Mutational analysis of a minibinder against a ricin B lectin domain-containing protein

The target is a ricin B lectin domain-containing protein from Suillus subalutaceus.

Target sequence: MQSGTYTIYNVSFSKQVIDLSGGGAIDGTPVIGYNYDTSINENQRWTVQVLAKEGDNQATVRLINNGTGTYMRAEPETLGAGVVGSHVATKWTLVKLEMGHYMIKGQQGELVCSLKNGGNSTQITLAALDDSDNRQLWTFNEE

Starting binder sequence: DKKERKKARKFNRKFKKSFKRIFKKPDFSIEDVEEFKEEFEKKLEEFKGELKEKLKQSLENHVEILKIKVKRRQQ

The predicted pose of the binder on its target:
Amino acid sequence: MQSGTYTIYNVSFSKQVIDLSGGGAIDGTPVIGYNYDTSINENQRWTVQVLAKEGDNQATVRLINNGTGTYMRAEPETLGAGVVGSHVATKWTLVKLEMGHYMIKGQQGELVCSLKNGGNSTQITLAALDDSDNRQLWTFNEE
Amino acid sequence: DKKERKKARKFNRKFKKSFKRIFKKPDFSIEDVEEFKEEFEKKLEEFKGELKEKLKQSLENHVEILKIKVKRRQQ
């Protein structure tokens, strides 16, 4: 994974991208799945800032929303926690799998970003790592 | 107060418009990034406290986004 600006698609719900709800800049604004929409480009664009690489398959990153300049964050990092936008920086591990699929893993508890259903505005939550569950798999489309 | 919130909304409107214009240019330079940063650092002087710090953080992060795009384009 290289630093750059991406649109991030869910593998299970292939029309859904990671979105920051309403382009809100307030800490706690939900990070959601939403149908890709060219007219709301900046809320659905995320800049990956690579901080460290570990082999060919893992990168420690920050994820910055292009619309707001706020970070993707889950706090506390616990099972079922909602993912939000925040001014407080946090780290994620991008884990590369086959077919260009990635997991977005937190720093504690082997928890990953998951989209439970394909309805617009479904908040992304942390789930126990399961690399056979396409709801936890993402593709990064560089802009 | 109400005046501070109006100033913040005006700042954010100009800020988002300026960022979008630069980000969409296929050939913007590091000089463009520095001019953007300087313009909005000056405007930040109108703000104080927690609001200023949040706006400053947003500015720093948008500057970083632009720098990442410049570097990526050179690859």
């Amino acid at each position: 994974m290289q630093s750059g600006t991406y649109t991030i698609y869910n593998v299970s719900f292939s029309k859904q991208v990671i979105d920051l709800s309403g382009g809100g800049a307030i800490d706690g604004t939900p990070v959601i799945g939403y149908n890709y929409d060219t007219s709301i480009n900046e809320n659905q664009r995320w800049t990956v800032q690579v901080l460290a690489k570990e082999g060919d398959n893992q990168a420690t990153v920050r994820l910055i929303n292009n619309g707001t300049g706020t970070y993707m964050r889950a706090e506390p990092e616990t099972l079922g926690a909602g993912v939000v936008g925040s001014h407080v920086a946090t780290k994620w591990t991008l884990v590369k799998l086959e077919m260009g699929h990635y997991m977005i893993k937190g720093q504690q508890g082997e928890l990953v970003c998951s989209l439970k259903n394909g309805g617009n505005s479904t908040q992304i939550t942390l789930a126990a790592l399961d690399d056979s569950d396409n709801r936890q798999l993402w593709t990064f489309n560089e802009e | 107060d109400k005046k501070e919130r109006k100033k913040a909304r005006k700042f954010n409107r100009k800020f988002k418009k300026s960022f979008k214009r630069i980000f969409k240019k296929p050939d913007f330079s590091i000089e463009d990034v520095e001019e953007f940063k300087e313009e909005f650092e000056k405007k930040l002087e109108e703000f104080k406290g927690e609001l200023k710090e949040k706006l400053k953080q947003s500015l720093e992060n948008h500057v970083e986004i632009l720098k990442i795009k410049v570097k990526r384009r050179q690859q």

All structures and binding effects described here are computed predictions rather than measurements.

Trial 1 introduces Lys54→Tyr into the binder's third helix, and the predicted effect is neutral. Tyrosine rests against target His87 as lysine does, suggesting that either a ring or an aliphatic stem can serve here. The starting design remains the parent sequence.

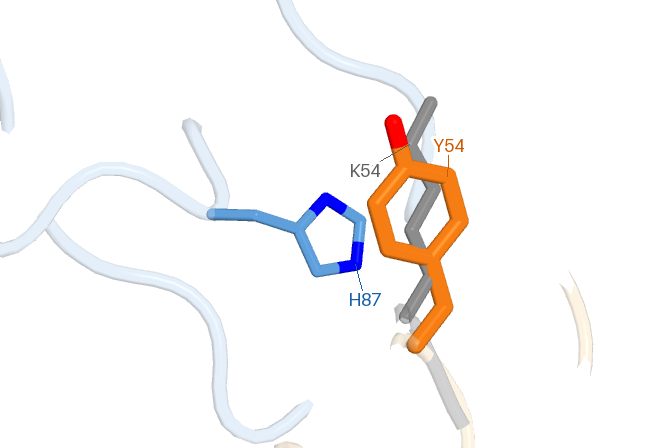
Lys54→Tyr beside target His87, with the old side chain in gray, the new one in orange and the target in blue. The close-ups each come from a single predicted structure, whose polar contacts are dashed; the text follows the consensus of the predictions, so the two can differ.

In trial 2, Gln57→Asn has a negative predicted effect. Glutamine lies against target His87, whereas asparagine, one methylene shorter, only grazes it and nearby Gly69 and Tyr71. The shorter reach may explain the loss, and Gln57 stays.

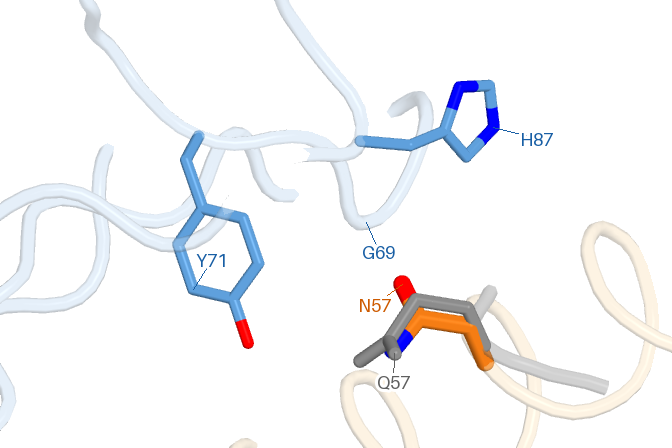
Gln57→Asn with target Gly69, Tyr71 and His87.

Trial 3 tests Phe19→Tyr in the first helix, with a strongly negative predicted effect. Phenylalanine only brushes target Glu42 and Asn66. The added hydroxyl hydrogen-bonds to Asn66, but binder Phe23 loses its packing against target Thr5. Accommodating the hydroxyl may displace the helix, and the mutation is discarded.

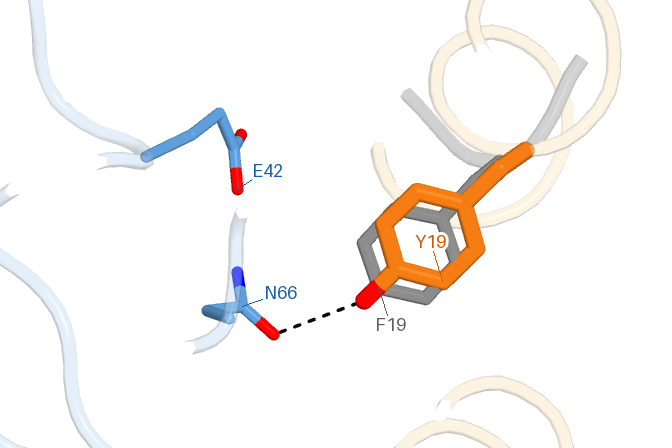
Phe19→Tyr with target Glu42 and Asn66.

For Lys16→Tyr/Ile65→Ala, in trial 4, the predicted effect is negative. Tyr16 makes closer contact than lysine, lying against target Glu42 and Gly67. However, where isoleucine spans target Thr47, Ile64 and Asn66, alanine reaches only Thr47. Lost nonpolar packing plausibly outweighs the gain, and neither mutation is kept.

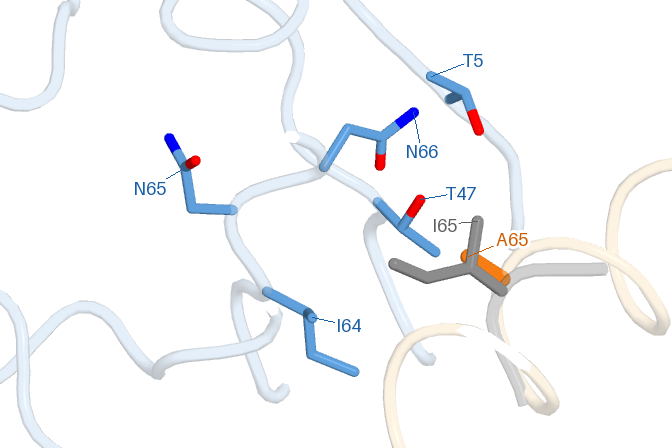
Ile65→Ala with target Thr5, Thr47, Ile64, Asn65 and Asn66.

Trial 5 combines Lys16→Glu/Arg72→Ile, and the predicted effect is strongly negative. Position 16 stays at the fringe of target Gly67. Arginine hydrogen-bonds to target Gln2 and forms a salt bridge with Glu142, neither of which an isoleucine side chain can do. That loss is the likelier cause, although the charge reversal at 16 may contribute. The pair is dropped.

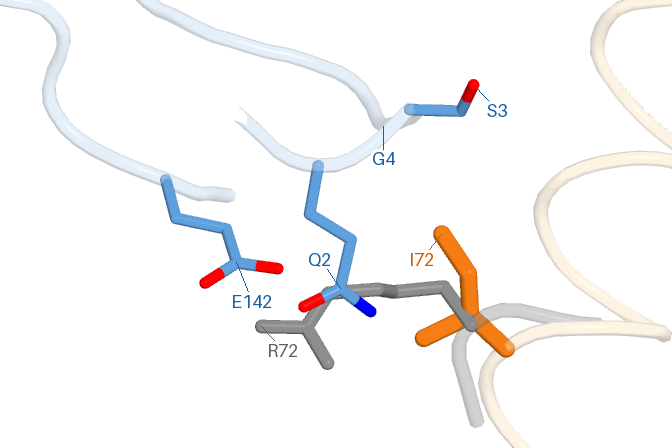
Arg72→Ile with target Gln2, Ser3, Gly4 and Glu142.

Lys24→Tyr, in trial 6, gives a positive predicted effect. Lysine has no persistent contact, whereas tyrosine lies against target Ile40 and Glu42 and hydrogen-bonds to the latter. A broad ring with a polar tip appears to suit this mixed nonpolar and acidic patch, even though binder Gln57 loses its packing on target His87. This variant becomes the parent sequence.

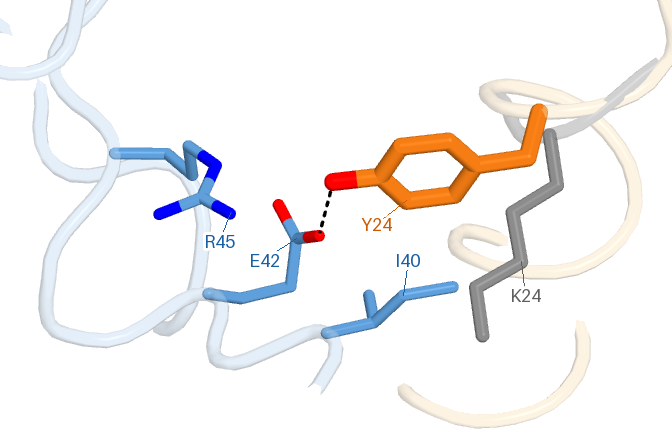
Lys24→Tyr with target Ile40, Glu42 and Arg45.

Trial 7 makes Lys54→His/Asn61→Met, and the predicted effect is negative. His54 has only marginal contact with target His87. Methionine fits against target Ile64, Gly69 and Tyr71 but gives up asparagine's hydrogen bonds to the Gly69 backbone and to Tyr71. Packing may be a poor substitute for those bonds, and the parent sequence stands.

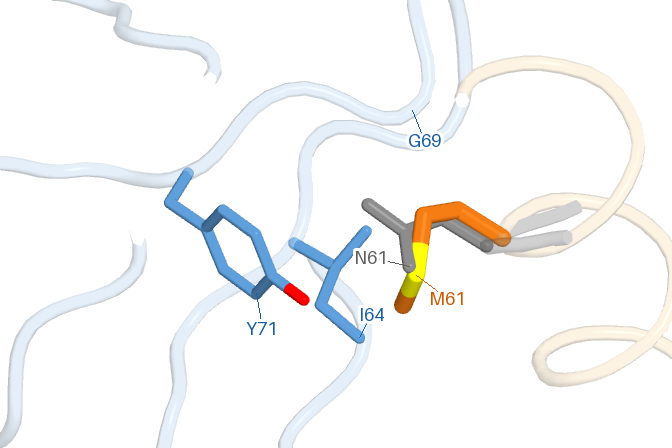
Asn61→Met with target Ile64, Gly69 and Tyr71.

The predicted effect of Ser58→Leu/Gln75→Tyr, in trial 8, is negative. Serine hydrogen-bonds to the backbone of target Thr68, which leucine merely skims. Position 75 goes from slight contact with target Gln2 to none that persists. The missing hydroxyl at 58 is the more plausible cause, and both mutations are discarded.

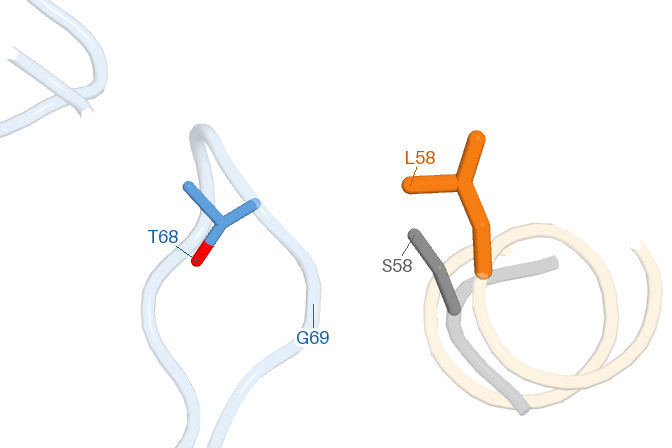
Ser58→Leu with target Thr68 and Gly69.

In trial 9, Tyr24→Gln/Gln57→His has a negative predicted effect. Histidine settles more closely against target His87 and hydrogen-bonds to its backbone, but Gln24 forfeits tyrosine's contacts with target Ile40 and Glu42. The result is consistent with the value of Tyr24 in trial 6, and the pair is not retained.

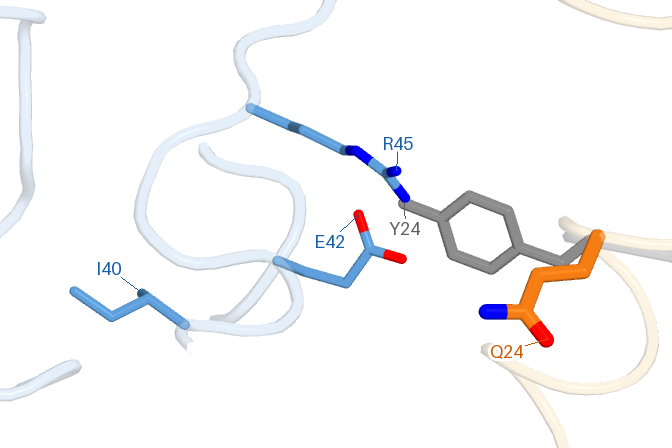
Tyr24→Gln with target Ile40, Glu42 and Arg45.

Trial 10 pairs Phe23→His/Ile65→Thr, for a strongly negative predicted effect. Histidine loses phenylalanine's packing against target Thr5. Threonine hydrogen-bonds to target Thr47 but no longer covers Ile64 or Asn66, and binder Glu64 and Ile68 both lose their contacts with target Gln49. Smaller, more polar residues seem to loosen this region, so Phe23 and Ile65 stay.

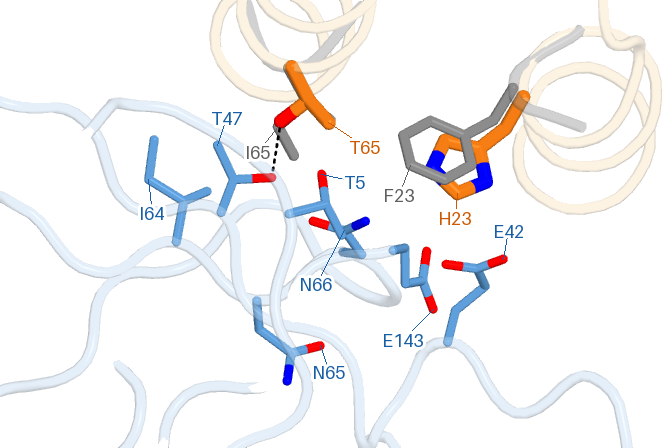
Phe23→His/Ile65→Thr with target Thr5, Glu42, Thr47, Ile64, Asn65, Asn66 and Glu143.

With Ser58→Asp/Ile68→Glu, in trial 11, the predicted effect is strongly negative. The complex cannot be modelled reliably, so the new contacts are unknown. In the parent sequence, Ser58 bonds to the target Thr68 backbone and Ile68 covers target Ser3, Thr47 and Gln49. Carboxylates could be costly to desolvate at either site, and the variant is set aside.

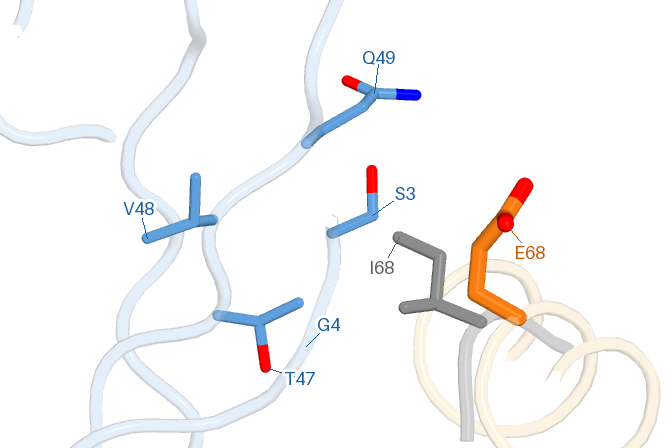
Ile68→Glu, overlaid on the parent's pose, with target Ser3, Gly4, Thr47, Val48 and Gln49.

Trial 12 introduces Asn61→Asp/Glu64→Gln, and the predicted effect is strongly negative. No dependable binding geometry emerges. Aspartate cannot donate a hydrogen bond to the target Gly69 carbonyl as asparagine can, while glutamine may alter the bond that binder Glu64 makes to target Gln49. Either could be responsible, and neither is kept.

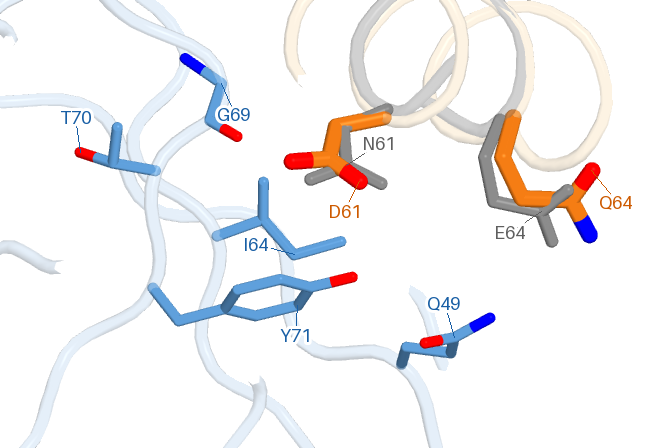
Asn61→Asp/Glu64→Gln, overlaid on the parent's pose, with target Gln49, Ile64, Gly69, Thr70 and Tyr71.

For trial 13, Lys20→Ile/Gln74→Ala, the predicted effect is positive. Position 20 shifts its packing from target Ile40 to Glu42, and binder Gln57 gains a hydrogen bond to the target His87 backbone. Position 74 has no lasting contact before or after. Isoleucine may fit well beside binder Tyr24, and alanine may stabilize its helix, but their contributions are not separated. Both enter the parent sequence.

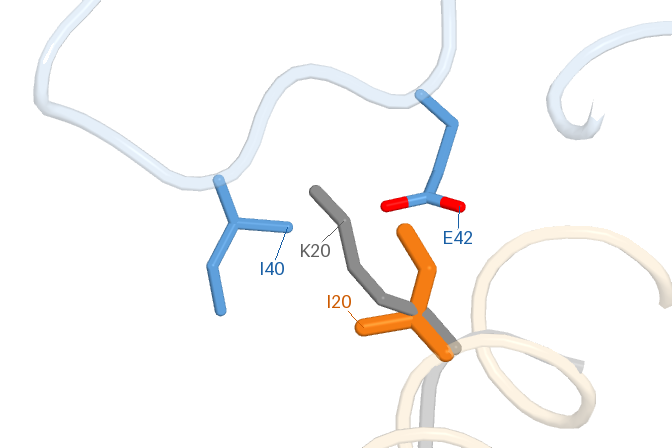
Lys20→Ile with target Ile40 and Glu42.

Tyr24→Leu/Arg72→Leu, in trial 14, has a strongly negative predicted effect. Leu24 loses the hydrogen bond to target Glu42 and only brushes Ile40 and Arg45. Leu72 still lies against target Gln2, but without the hydrogen bond or the salt bridge to Glu142. Hydrophobicity alone appears insufficient at one or both sites, and the pair is rejected.

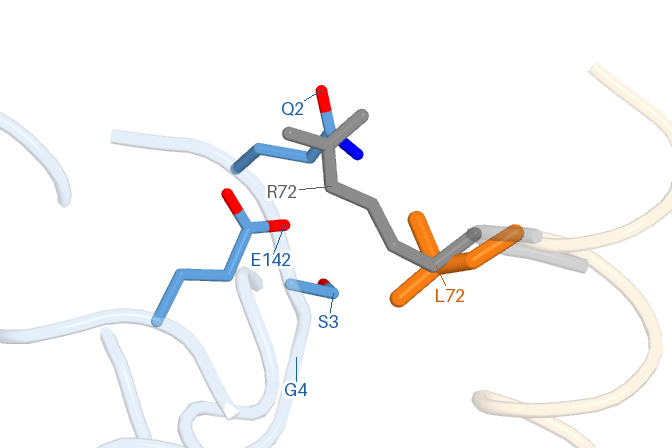
Arg72→Leu with target Gln2, Ser3, Gly4 and Glu142.

Trial 15 tests Phe15→Leu/His62→Met, with a positive predicted effect. Methionine gives up histidine's hydrogen bond to the target Asn66 backbone but extends its packing from Thr68 to Gly67. Position 15 makes no sustained target contact, yet nearby binder Asn12 now meets target Ala25, and binder Lys16 hydrogen-bonds to target Asn43 and rests on Gly67. The mutations may together seat the first helix more closely, and both join the parent sequence.

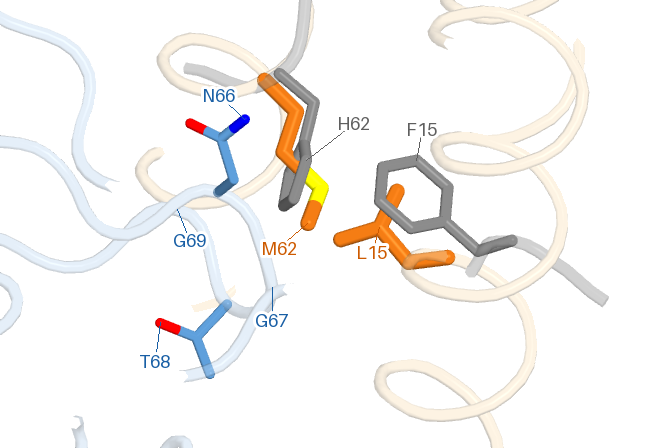
Phe15→Leu/His62→Met with target Asn66, Gly67, Thr68 and Gly69.

In trial 16, the predicted effect of Asn61→Gln/Arg72→Tyr is negative. Glutamine preserves the packing and the bond to the target Gly69 backbone but loses the hydrogen bond to Tyr71. Tyr72 lies against target Gln2 and Ser3 without arginine's hydrogen bond or salt bridge. Either polar loss could explain the result, and the parent sequence is unchanged.

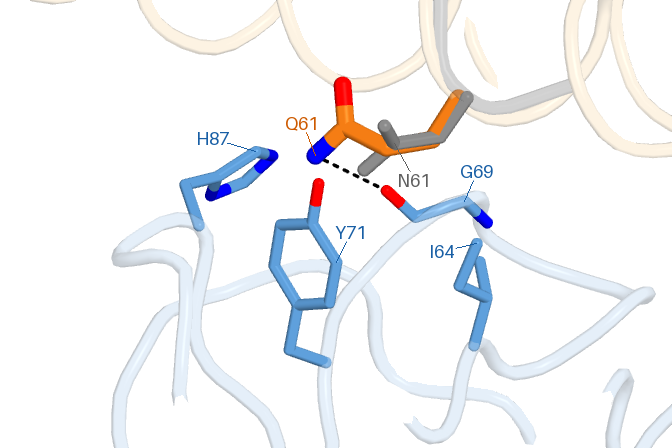
Asn61→Gln with target Ile64, Gly69, Tyr71 and His87.

The best design overall comes from trial 15 and carries Phe15→Leu/Lys20→Ile/Lys24→Tyr/His62→Met/Gln74→Ala. Its predicted effect on binding, relative to the starting design, is strongly positive, and its interface is modelled with confidence.

Final binder sequence: DKKERKKARKFNRKLKKSFIRIFYKPDFSIEDVEEFKEEFEKKLEEFKGELKEKLKQSLENMVEILKIKVKRRAQ

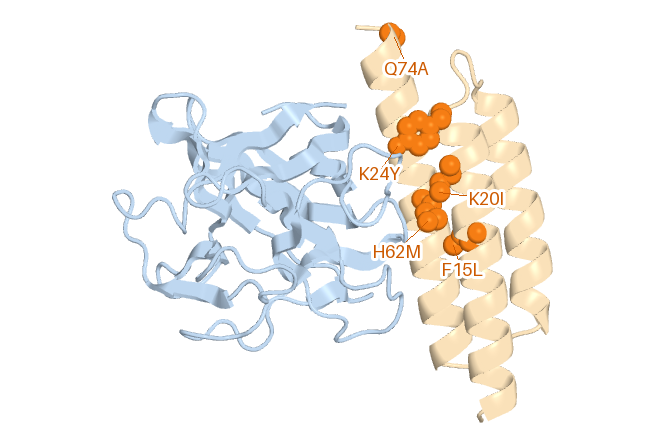
The final complex, with the target in pale blue, the binder in pale orange and side chains that differ from the start as orange spheres.

Against this target, the predictions favor a third helix that combines nonpolar packing with well-placed polar groups. Binder Ile65 and Ile68 cover the strand surface around target Thr47, Ile64 and Gln49, and Met62 lies along the Gly67–Thr68 loop. Around them, the favored hydrogen-bonding residues are Gln57 near target Tyr71 and His87, a small Ser58 at the Thr68 backbone, Asn61 at Gly69 and Tyr71, and Glu64 at Gln49. Binder Arg72 supplies a long, cationic side chain for target Gln2 and Glu142, while position 54 tolerates lysine or tyrosine. Most of these preferences are inferred from paired mutations.

On the binder's first helix, the predictions favor Tyr24 against target Ile40 and Glu42, the best-isolated gain, together with Ile20 at Glu42, Phe23 at Thr5, Phe19 at Asn66 and Lys16 at Asn43. They argue against adding a hydroxyl at binder position 19, shortening 57, shrinking 65, placing new carboxylates at 58, 61 or 68, and giving up the polar contacts at 24, 58, 61 or 72.